The target was a thiamine-binding protein domain-containing protein from the Asgard group.

Target sequence: MDNDISPKMKVIAELTYSVIGPESTSVSKYIKKAVKVIDSFSEIKTLHHPMGTIIEADDIDTIFKVVKKGHEALFDEGIQRVMTRLTIDDRRDKTRKMEDKVSALK

Starting nanobody, numbered sequentially along its chain: QVQLQESGGGLVQAGGSLRLSCAASGSISDIVYAGWYRQAPGKEREFVAAIFLSGRTYYADSVKGRFTISRDNAKNTVYLQMNSLKPEDTAVYYCAVVIYSDVGKLYWGQGTQVTVSS

Predicted starting complex, target first:
């Protein structure tokens, strides 16, 4: 069963942290701390873009673990409120893209 | 492996509108993230707009309310509707995408010129 070459279950997430309270120039310092924490996880792939971070992981537990660690990192040095927005796409269908491509070729 | 082709640029008078398109081809899985960036001569490339797989959109403050990003997943195409154009919107506009299962890589288009005359 585990040796089946069926499509792997991958979880995609979009993550945004917003810190409440500090001036805008100091916000980047805290966001950089969270980014470093997230990037320390070797089991994920990430893309950091101006409005947040895209994460790819093998399972949803990894997404929550990584996001929690990044969230906690923001509370250093006097931050008292963090808003975390997380959107998760947990894809477990293995044939939708193949069927769409075959239809497009006809 | 993914190729991006922007189109729809050109010369337009201030107050006018343009619609940019970014068509993705090649070894395509679903687009997870699509963004539009722009670069004026002698300046650094700057973020314009983005759309995530969920449909959530983001805009730079300078274009909010004037530009709308959208996508057509069946055509693997991303659009940027640009209204109320200003001379400061003049730049080369680049499409960038992230595809499923290759999140660590950002694919870039070649760019399309937008010129807004007063």
């Amino acid at each position: 069963m585990d040796n089946d070459i069926s499509p792997k279950m991958k979880v995609i997430a979009e993550l945004t942290y917003s810190v409440i309270g500090p001036e805008s120039t100091s916000v980047s310092k805290y966001i950089k701390k969270a980014v470093k924490v997230i990037d320390s996880f070797s089991e994920i792939k990430t893309l950091h873009h101006p409005m947040g971070t895209i994460i790819e992981a093998d399972d949803i537990d990894t997404i929550f673990k990584v996001v929690k660690k990044g969230h906690e990192a923001l509370f250093d040095e006097g931050i008292q409120r963090v808003m975390t927005r997380l959107t998760i796409d947990d894809r477990r269908d293995k044939t939708r893209k193949m069927e769409d491509k075959v239809s497009a070729l006809k | 492996q993914v190729q991006l082709q922007e189109s729809g640029g050109g010369l337009v008078q201030a107050g006018g509108s343009l619609r940019l398109s970014c068509a993705a081809s090649g070894s395509i899985s679903d687009i997870v993230y699509a963004g539009w960036y722009r670069q004026a001569p002698g300046k650094e490339r700057e973020f314009v707009a983005a759309i995530f797989l969920s449909g959530r959109t983001y805009y730079a403050d300078s274009v909010k309310g004037r530009f709308t990003i959208s996508r057509d997943n069946a055509k693997n195409t991303v659009y940027l509707q640009m209204n109320s154009l200003k001379p400061e919107d003049t730049a080369v506009y680049y499409c960038a995408v992230v595809i499923y299962s290759d999140v660590g890589k950002l694919y870039w288009g070649q760019g399309t010129q937008v010129t807004v005359s007063s």

All structures and binding effects described here were computed, not measured, and may be mistaken.

The first variant carried p.Val98Phe in the binder's CDR3, where valine rested against target Leu47 and Ile54. The binder with this mutation was predicted to underperform the parent sequence. No reliable bound arrangement emerged, perhaps because the ring was too large for this hydrophobic patch.

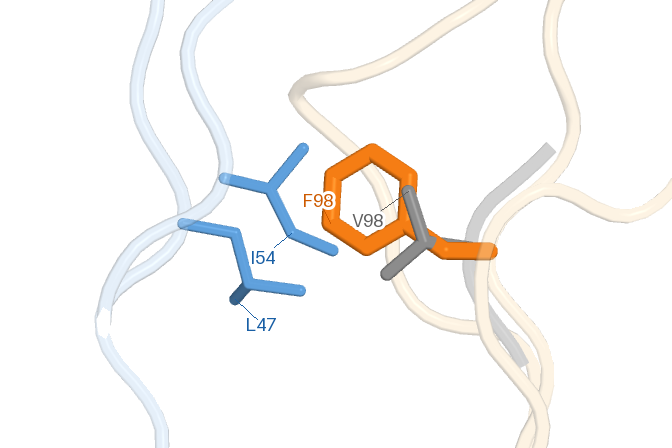
The p.Val98Phe site, with the old side chain in gray, the new one in orange, and target Leu47 and Ile54 in blue. Each close-up shows one of several predicted models, with close polar atoms joined by dashes; the text goes by what most predictions agree on, which may be fewer bonds.

In CDR2, p.Tyr58Thr shortened a side chain that lay against target Met51. When introduced into the binder, it had little effect on predicted binding, and tyrosine stayed. Threonine still reached Met51, suggesting that this contact did not require a ring.

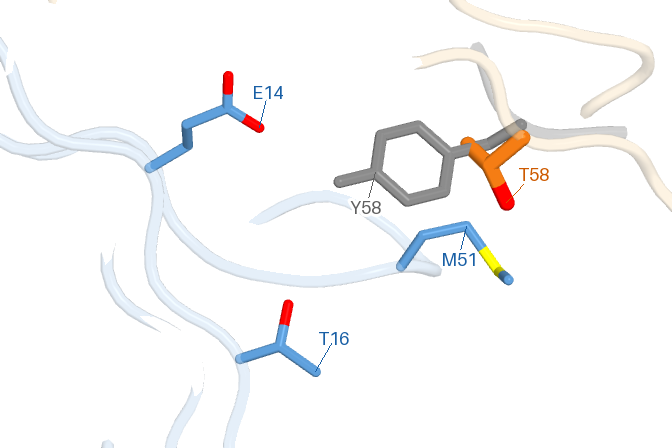
Binder p.Tyr58Thr beside target Glu14, Thr16 and Met51.

The mutation p.Val103Trp enlarged a CDR3 residue nestled among target Thr46, Ile54 and Glu56. If it was introduced, the prediction went, binding would weaken greatly. The variant could not be placed with confidence; a site that suited valine probably lacked room for an indole.

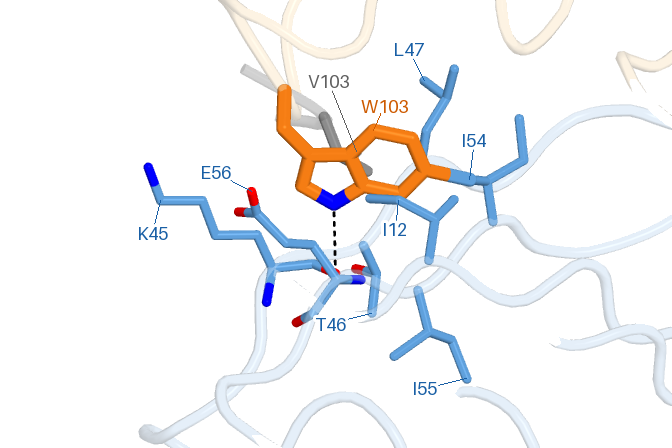
Binder p.Val103Trp among target residues including Thr46, Ile54 and Glu56.

In CDR1, p.Asp30Ser replaced an aspartate that formed a salt bridge with target Arg91. With the binder so modified, its computed affinity held steady, and the parent sequence was retained. Serine hydrogen-bonded to the same arginine, apparently an adequate substitute for the charge pair.

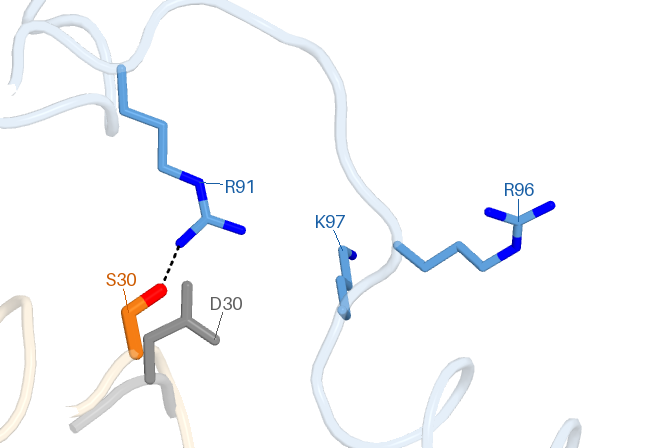
Binder p.Asp30Ser near target Arg91, Arg96 and Lys97.

Next, p.Tyr100Arg changed a CDR3 tyrosine that touched target Ile12 and Arg91 and hydrogen-bonded to the Lys10 backbone. The binder with this mutation was predicted to outbind the parent sequence and took its place. Arginine kept the Ile12 contact and formed a salt bridge with target Asp89. That pairing likely outweighed the lost hydrogen bond and the nearby positive charge of Arg91.

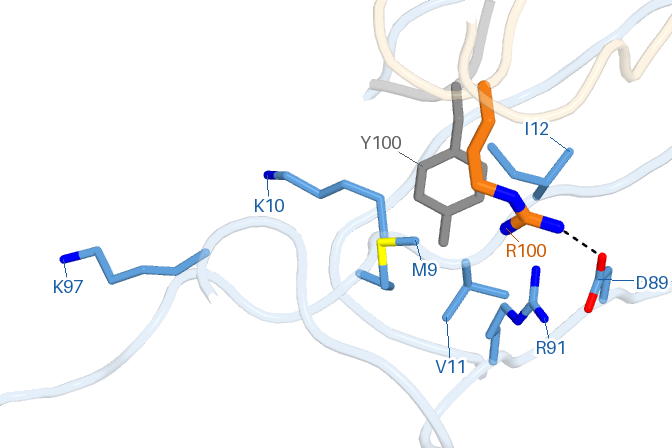
Binder p.Tyr100Arg with target Lys10, Ile12, Asp89 and Arg91.

On this Arg100 background, p.Leu106Val trimmed a CDR3 residue that leaned on target Leu47. Once introduced, it impaired modelled binding. Valine only grazed Leu47, and the lost hydrophobic packing seemed to matter more than gains elsewhere, including a salt bridge from binder Asp102 to target Lys45.

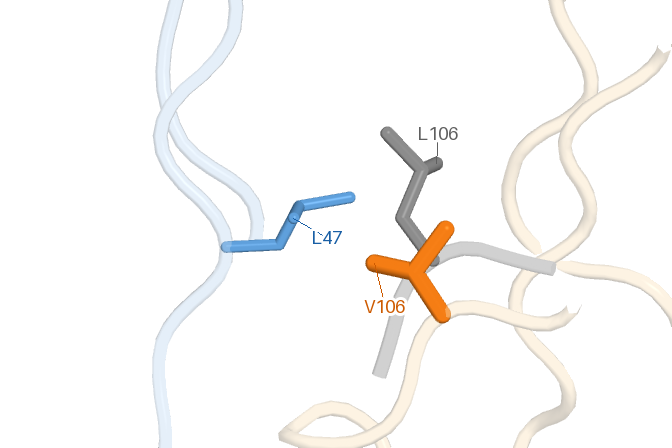
Binder p.Leu106Val next to target Leu47.

The CDR2 mutation p.Phe52Gln put an amide in place of a ring lying against target Glu14 and His49. With it in place, binding was expected to stay about the same, and it was not kept. Glutamine maintained the Glu14 contact and hydrogen-bonded to His49, plausibly compensating for the ring's packing.

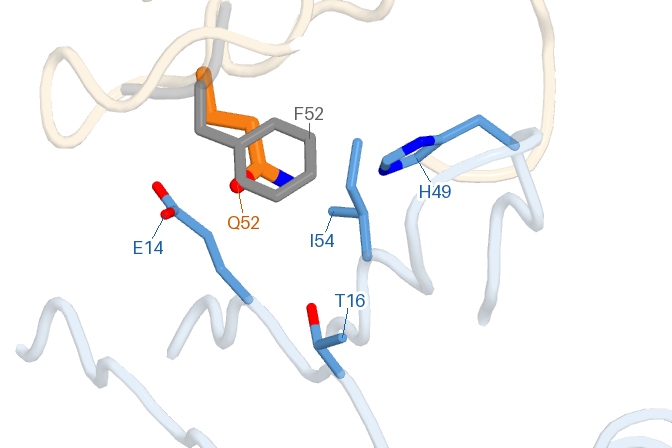
Binder p.Phe52Gln facing target Glu14, Thr16, His49 and Ile54.

Back in CDR3, p.Val103Pro replaced the valine that now contacted target Lys45, Thr46, Ile54 and Glu56. Through this change, the binder's predicted affinity fell. Proline touched target Ile12 but retained only Glu56 of the former partners, suggesting that its constrained ring fitted the site less well.

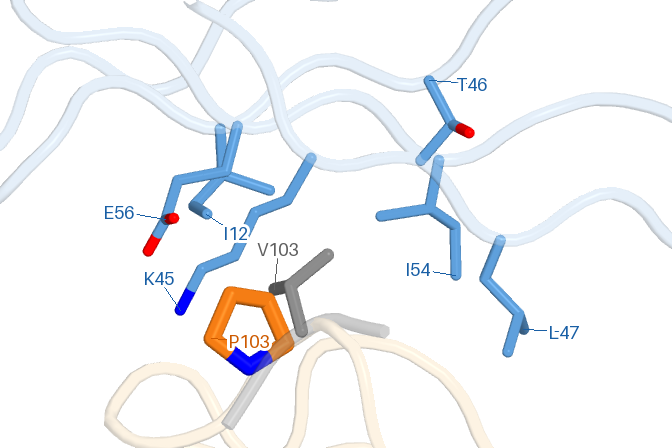
Binder p.Val103Pro with target Ile12, Lys45, Thr46, Ile54 and Glu56.

The variant p.Leu53Met lengthened a CDR2 side chain that sat against target Asp89. It matched the parent sequence in predicted binding, so leucine remained. Methionine additionally reached target Ile12, Ala13 and Glu14, and its backbone hydrogen-bonded to Glu14. These extra contacts did not explain the unchanged outcome.

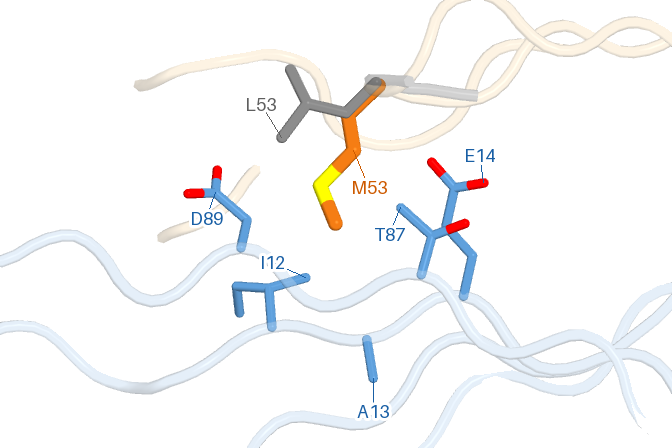
Binder p.Leu53Met alongside target Ile12, Ala13, Glu14 and Asp89.

One position along, p.Ser54Gln replaced a serine that hydrogen-bonded to target Glu14 through both backbone and side chain. Introducing it impaired computed binding. Glutamine lost both bonds and lay against target Thr87. Although binder Tyr58 picked up a bond to Glu14, the short serine probably held that carboxylate better.

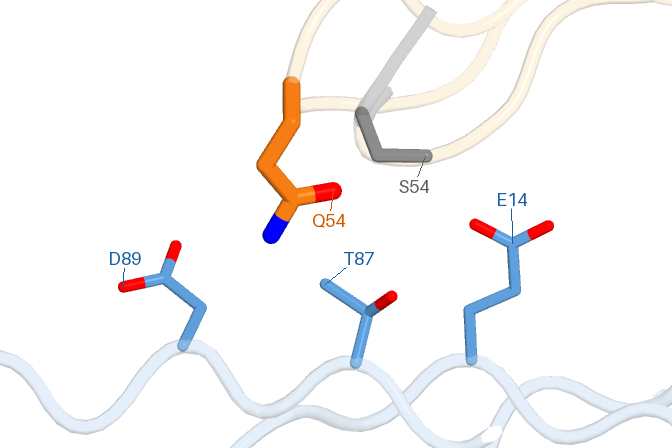
Binder p.Ser54Gln near target Glu14, Thr87 and Asp89.

Also in CDR2, p.Arg56Pro removed an arginine that pressed against target Arg85 despite their shared positive charge. If proline stood here, the prediction ran, binding would weaken. It merely brushed target Glu14. Any relief from repulsion may have been outweighed by lost packing or a strained loop.

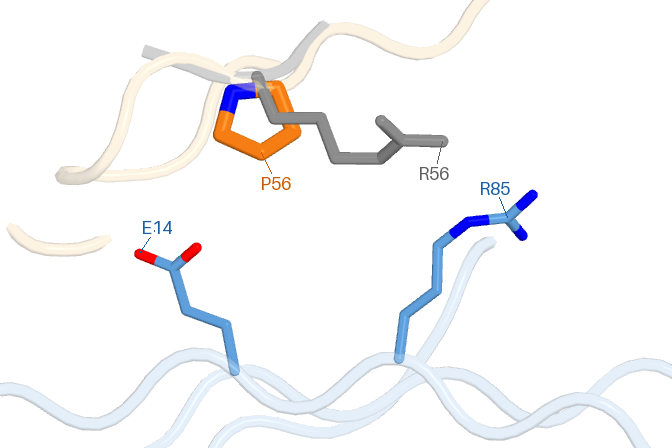
Binder p.Arg56Pro with target Glu14 and Arg85.

The mutation p.Arg100Trp exchanged the CDR3 arginine that touched target Ile12 and paired with Asp89. Modified this way, the binder suffered a steep fall in predicted affinity. No dependable binding geometry was found, but tryptophan could not have kept the salt bridge, and its broad rings may have fitted poorly.

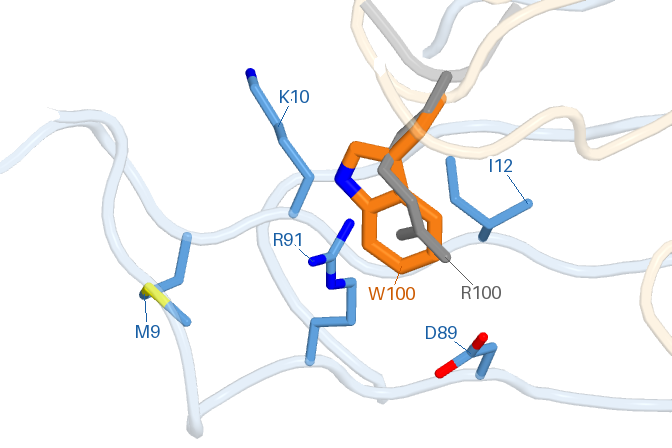
Binder p.Arg100Trp amid target Met9, Lys10, Ile12, Asp89 and Arg91.

Further along CDR3, p.Gly104Trp added a side chain where glycine skimmed target Thr46 and Leu47. The resulting binder was predicted to underperform the parent sequence. Tryptophan settled against target Lys45, but the loop may have needed the compactness or backbone freedom of glycine.

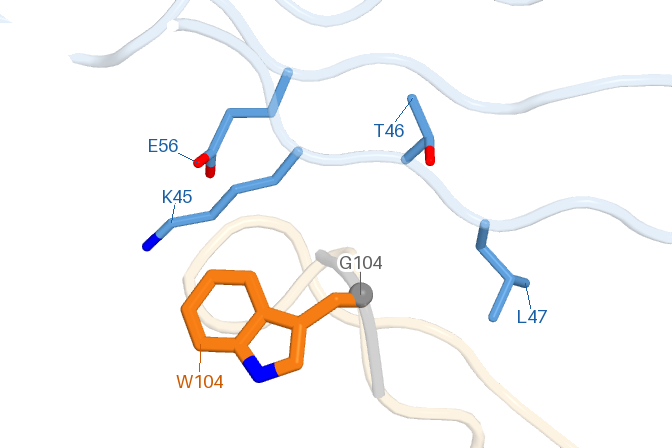
Binder p.Gly104Trp beside target Lys45, Thr46, Leu47 and Glu56.

In the same loop, p.Ser101Gly removed the side chain of a residue with no consistent target contact. When introduced, it improved predicted binding and joined Arg100 in the parent sequence. The glycine backbone hydrogen-bonded to target Glu56, while binder Arg100 gained a bond to the target's Lys10 backbone and packing against Arg91. Added flexibility likely let the loop settle more snugly.

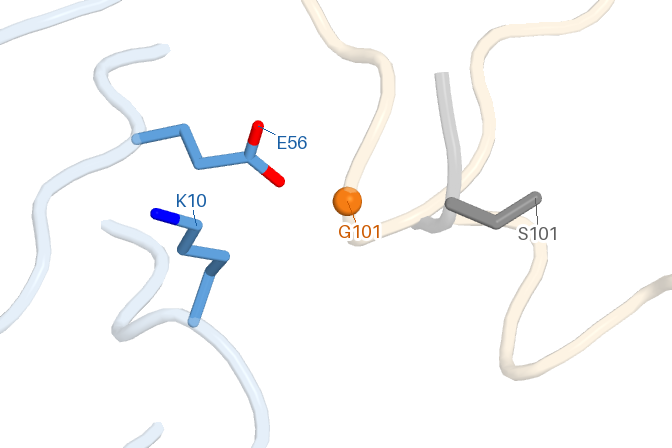
Binder p.Ser101Gly with target Lys10 and Glu56.

The variant p.Tyr58Phe deleted the hydroxyl from a CDR2 ring that now rested on target Pro50 and Met51. With this change, binding was expected to remain much the same, and tyrosine was retained. Phenylalanine touched only Met51, as threonine had, again suggesting a tolerant position.

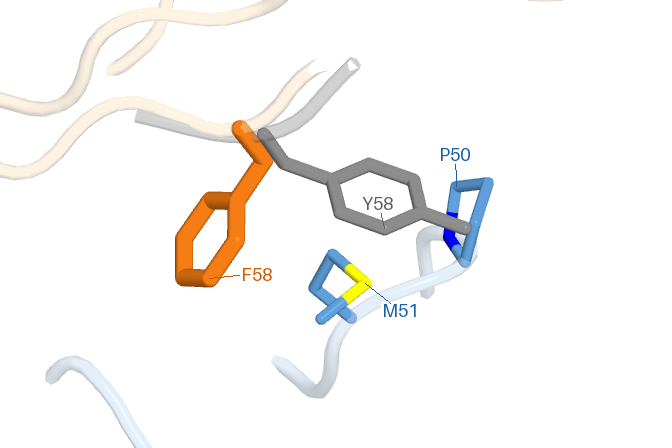
Binder p.Tyr58Phe next to target Pro50 and Met51.

With p.Gly104Phe, a ring replaced the CDR3 glycine that now made only glancing contact with target Thr46. Through this mutation, computed affinity dropped sharply. Phenylalanine lay against target Lys45, which also gained a hydrogen bond from the binder's Gly101 backbone. These contacts did not account for the drop, though both aromatic replacements may have distorted a turn that depended on glycine.

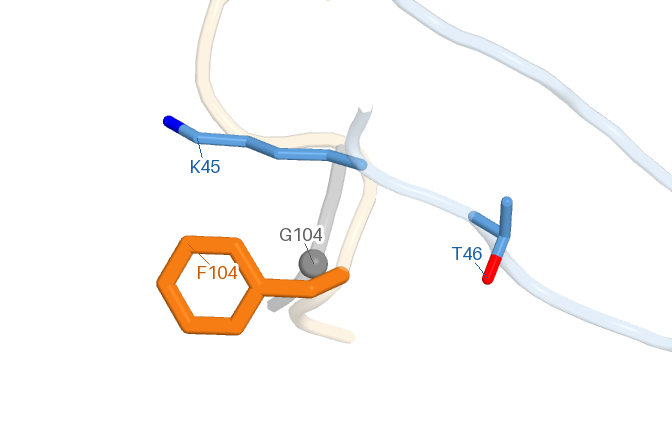
Binder p.Gly104Phe near target Lys45 and Thr46.

In CDR2, p.Phe52Leu substituted a branched side chain for the ring contacting target Glu14, His49 and Ile54. This binder was predicted to outbind the parent sequence, and the mutation was carried forward. Leucine kept the Glu14 and Ile54 contacts, while binder Leu53 reached target Ile12 and binder Tyr58 reached target His49. A smaller but still hydrophobic residue may have let its neighbors close in.

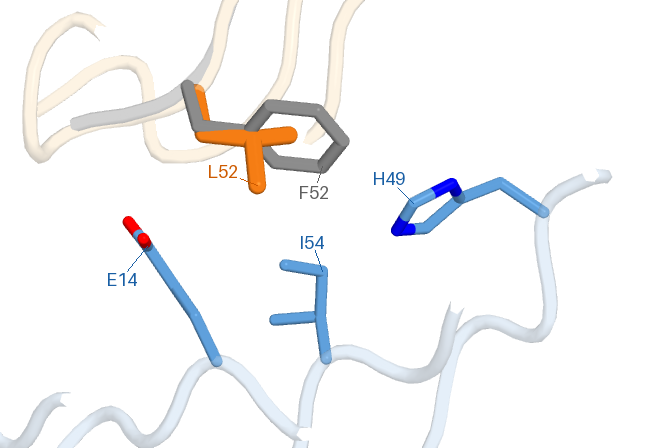
Binder p.Phe52Leu facing target Glu14, His49 and Ile54.

The mutation p.Gly101Pro altered the CDR3 residue whose backbone bonded to target Glu56. Its introduction impaired modelled binding, so glycine stayed. Proline scarcely reached target Lys10 and Glu56, and the bond disappeared, consistent with its rigid backbone and lack of an amide hydrogen.

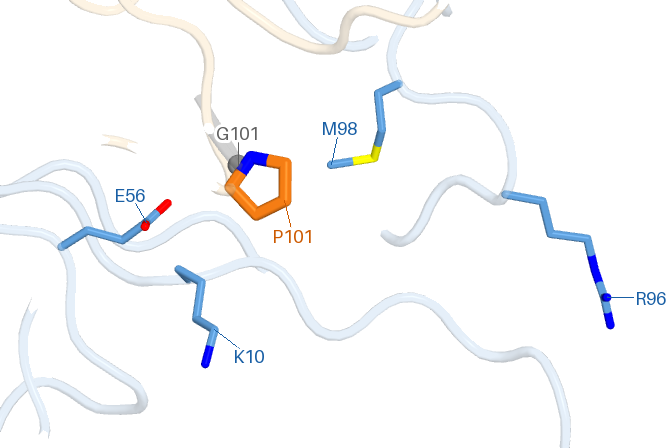
Binder p.Gly101Pro with target Lys10, Glu56, Arg96 and Met98.

The best design combined p.Phe52Leu, p.Tyr100Arg and p.Ser101Gly. It had a confidently modelled interface and was predicted to bind far better than the starting nanobody.

Final sequence: QVQLQESGGGLVQAGGSLRLSCAASGSISDIVYAGWYRQAPGKEREFVAAILLSGRTYYADSVKGRFTISRDNAKNTVYLQMNSLKPEDTAVYYCAVVIRGDVGKLYWGQGTQVTVSS

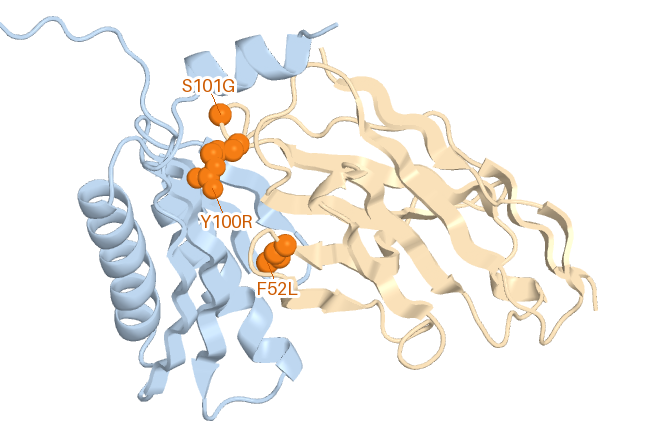
The final complex, with the target in pale blue, the binder in pale orange, and side chains that differed from the start as orange spheres.

Overall, the predictions favored a binder that covered the hydrophobic Ile12, Leu47 and Ile54 on the target's strands while offering polar partners to its acidic Glu14, Glu56 and Asp89. In CDR3, that meant a long, positive Arg100 for target Asp89, a flexible Gly101 whose backbone could reach target Glu56, and compact valines at 98 and 103, with leucine preferred to valine at 106. In CDR2, it meant a medium-sized hydrophobic Leu52 against target Ile54 and a small, hydrogen-bonding Ser54 at target Glu14. Binder positions 30, 53 and 58 tolerated the alternatives tried.

The predictions disfavored bulky aromatics at binder positions 98, 103 and 104, tryptophan at 100, glutamine at 54, and proline at 56, 101 and 103. Extra contacts alone did not ensure a predicted gain; this surface appeared to reward matched charges and side chains small enough to let the loops lie close.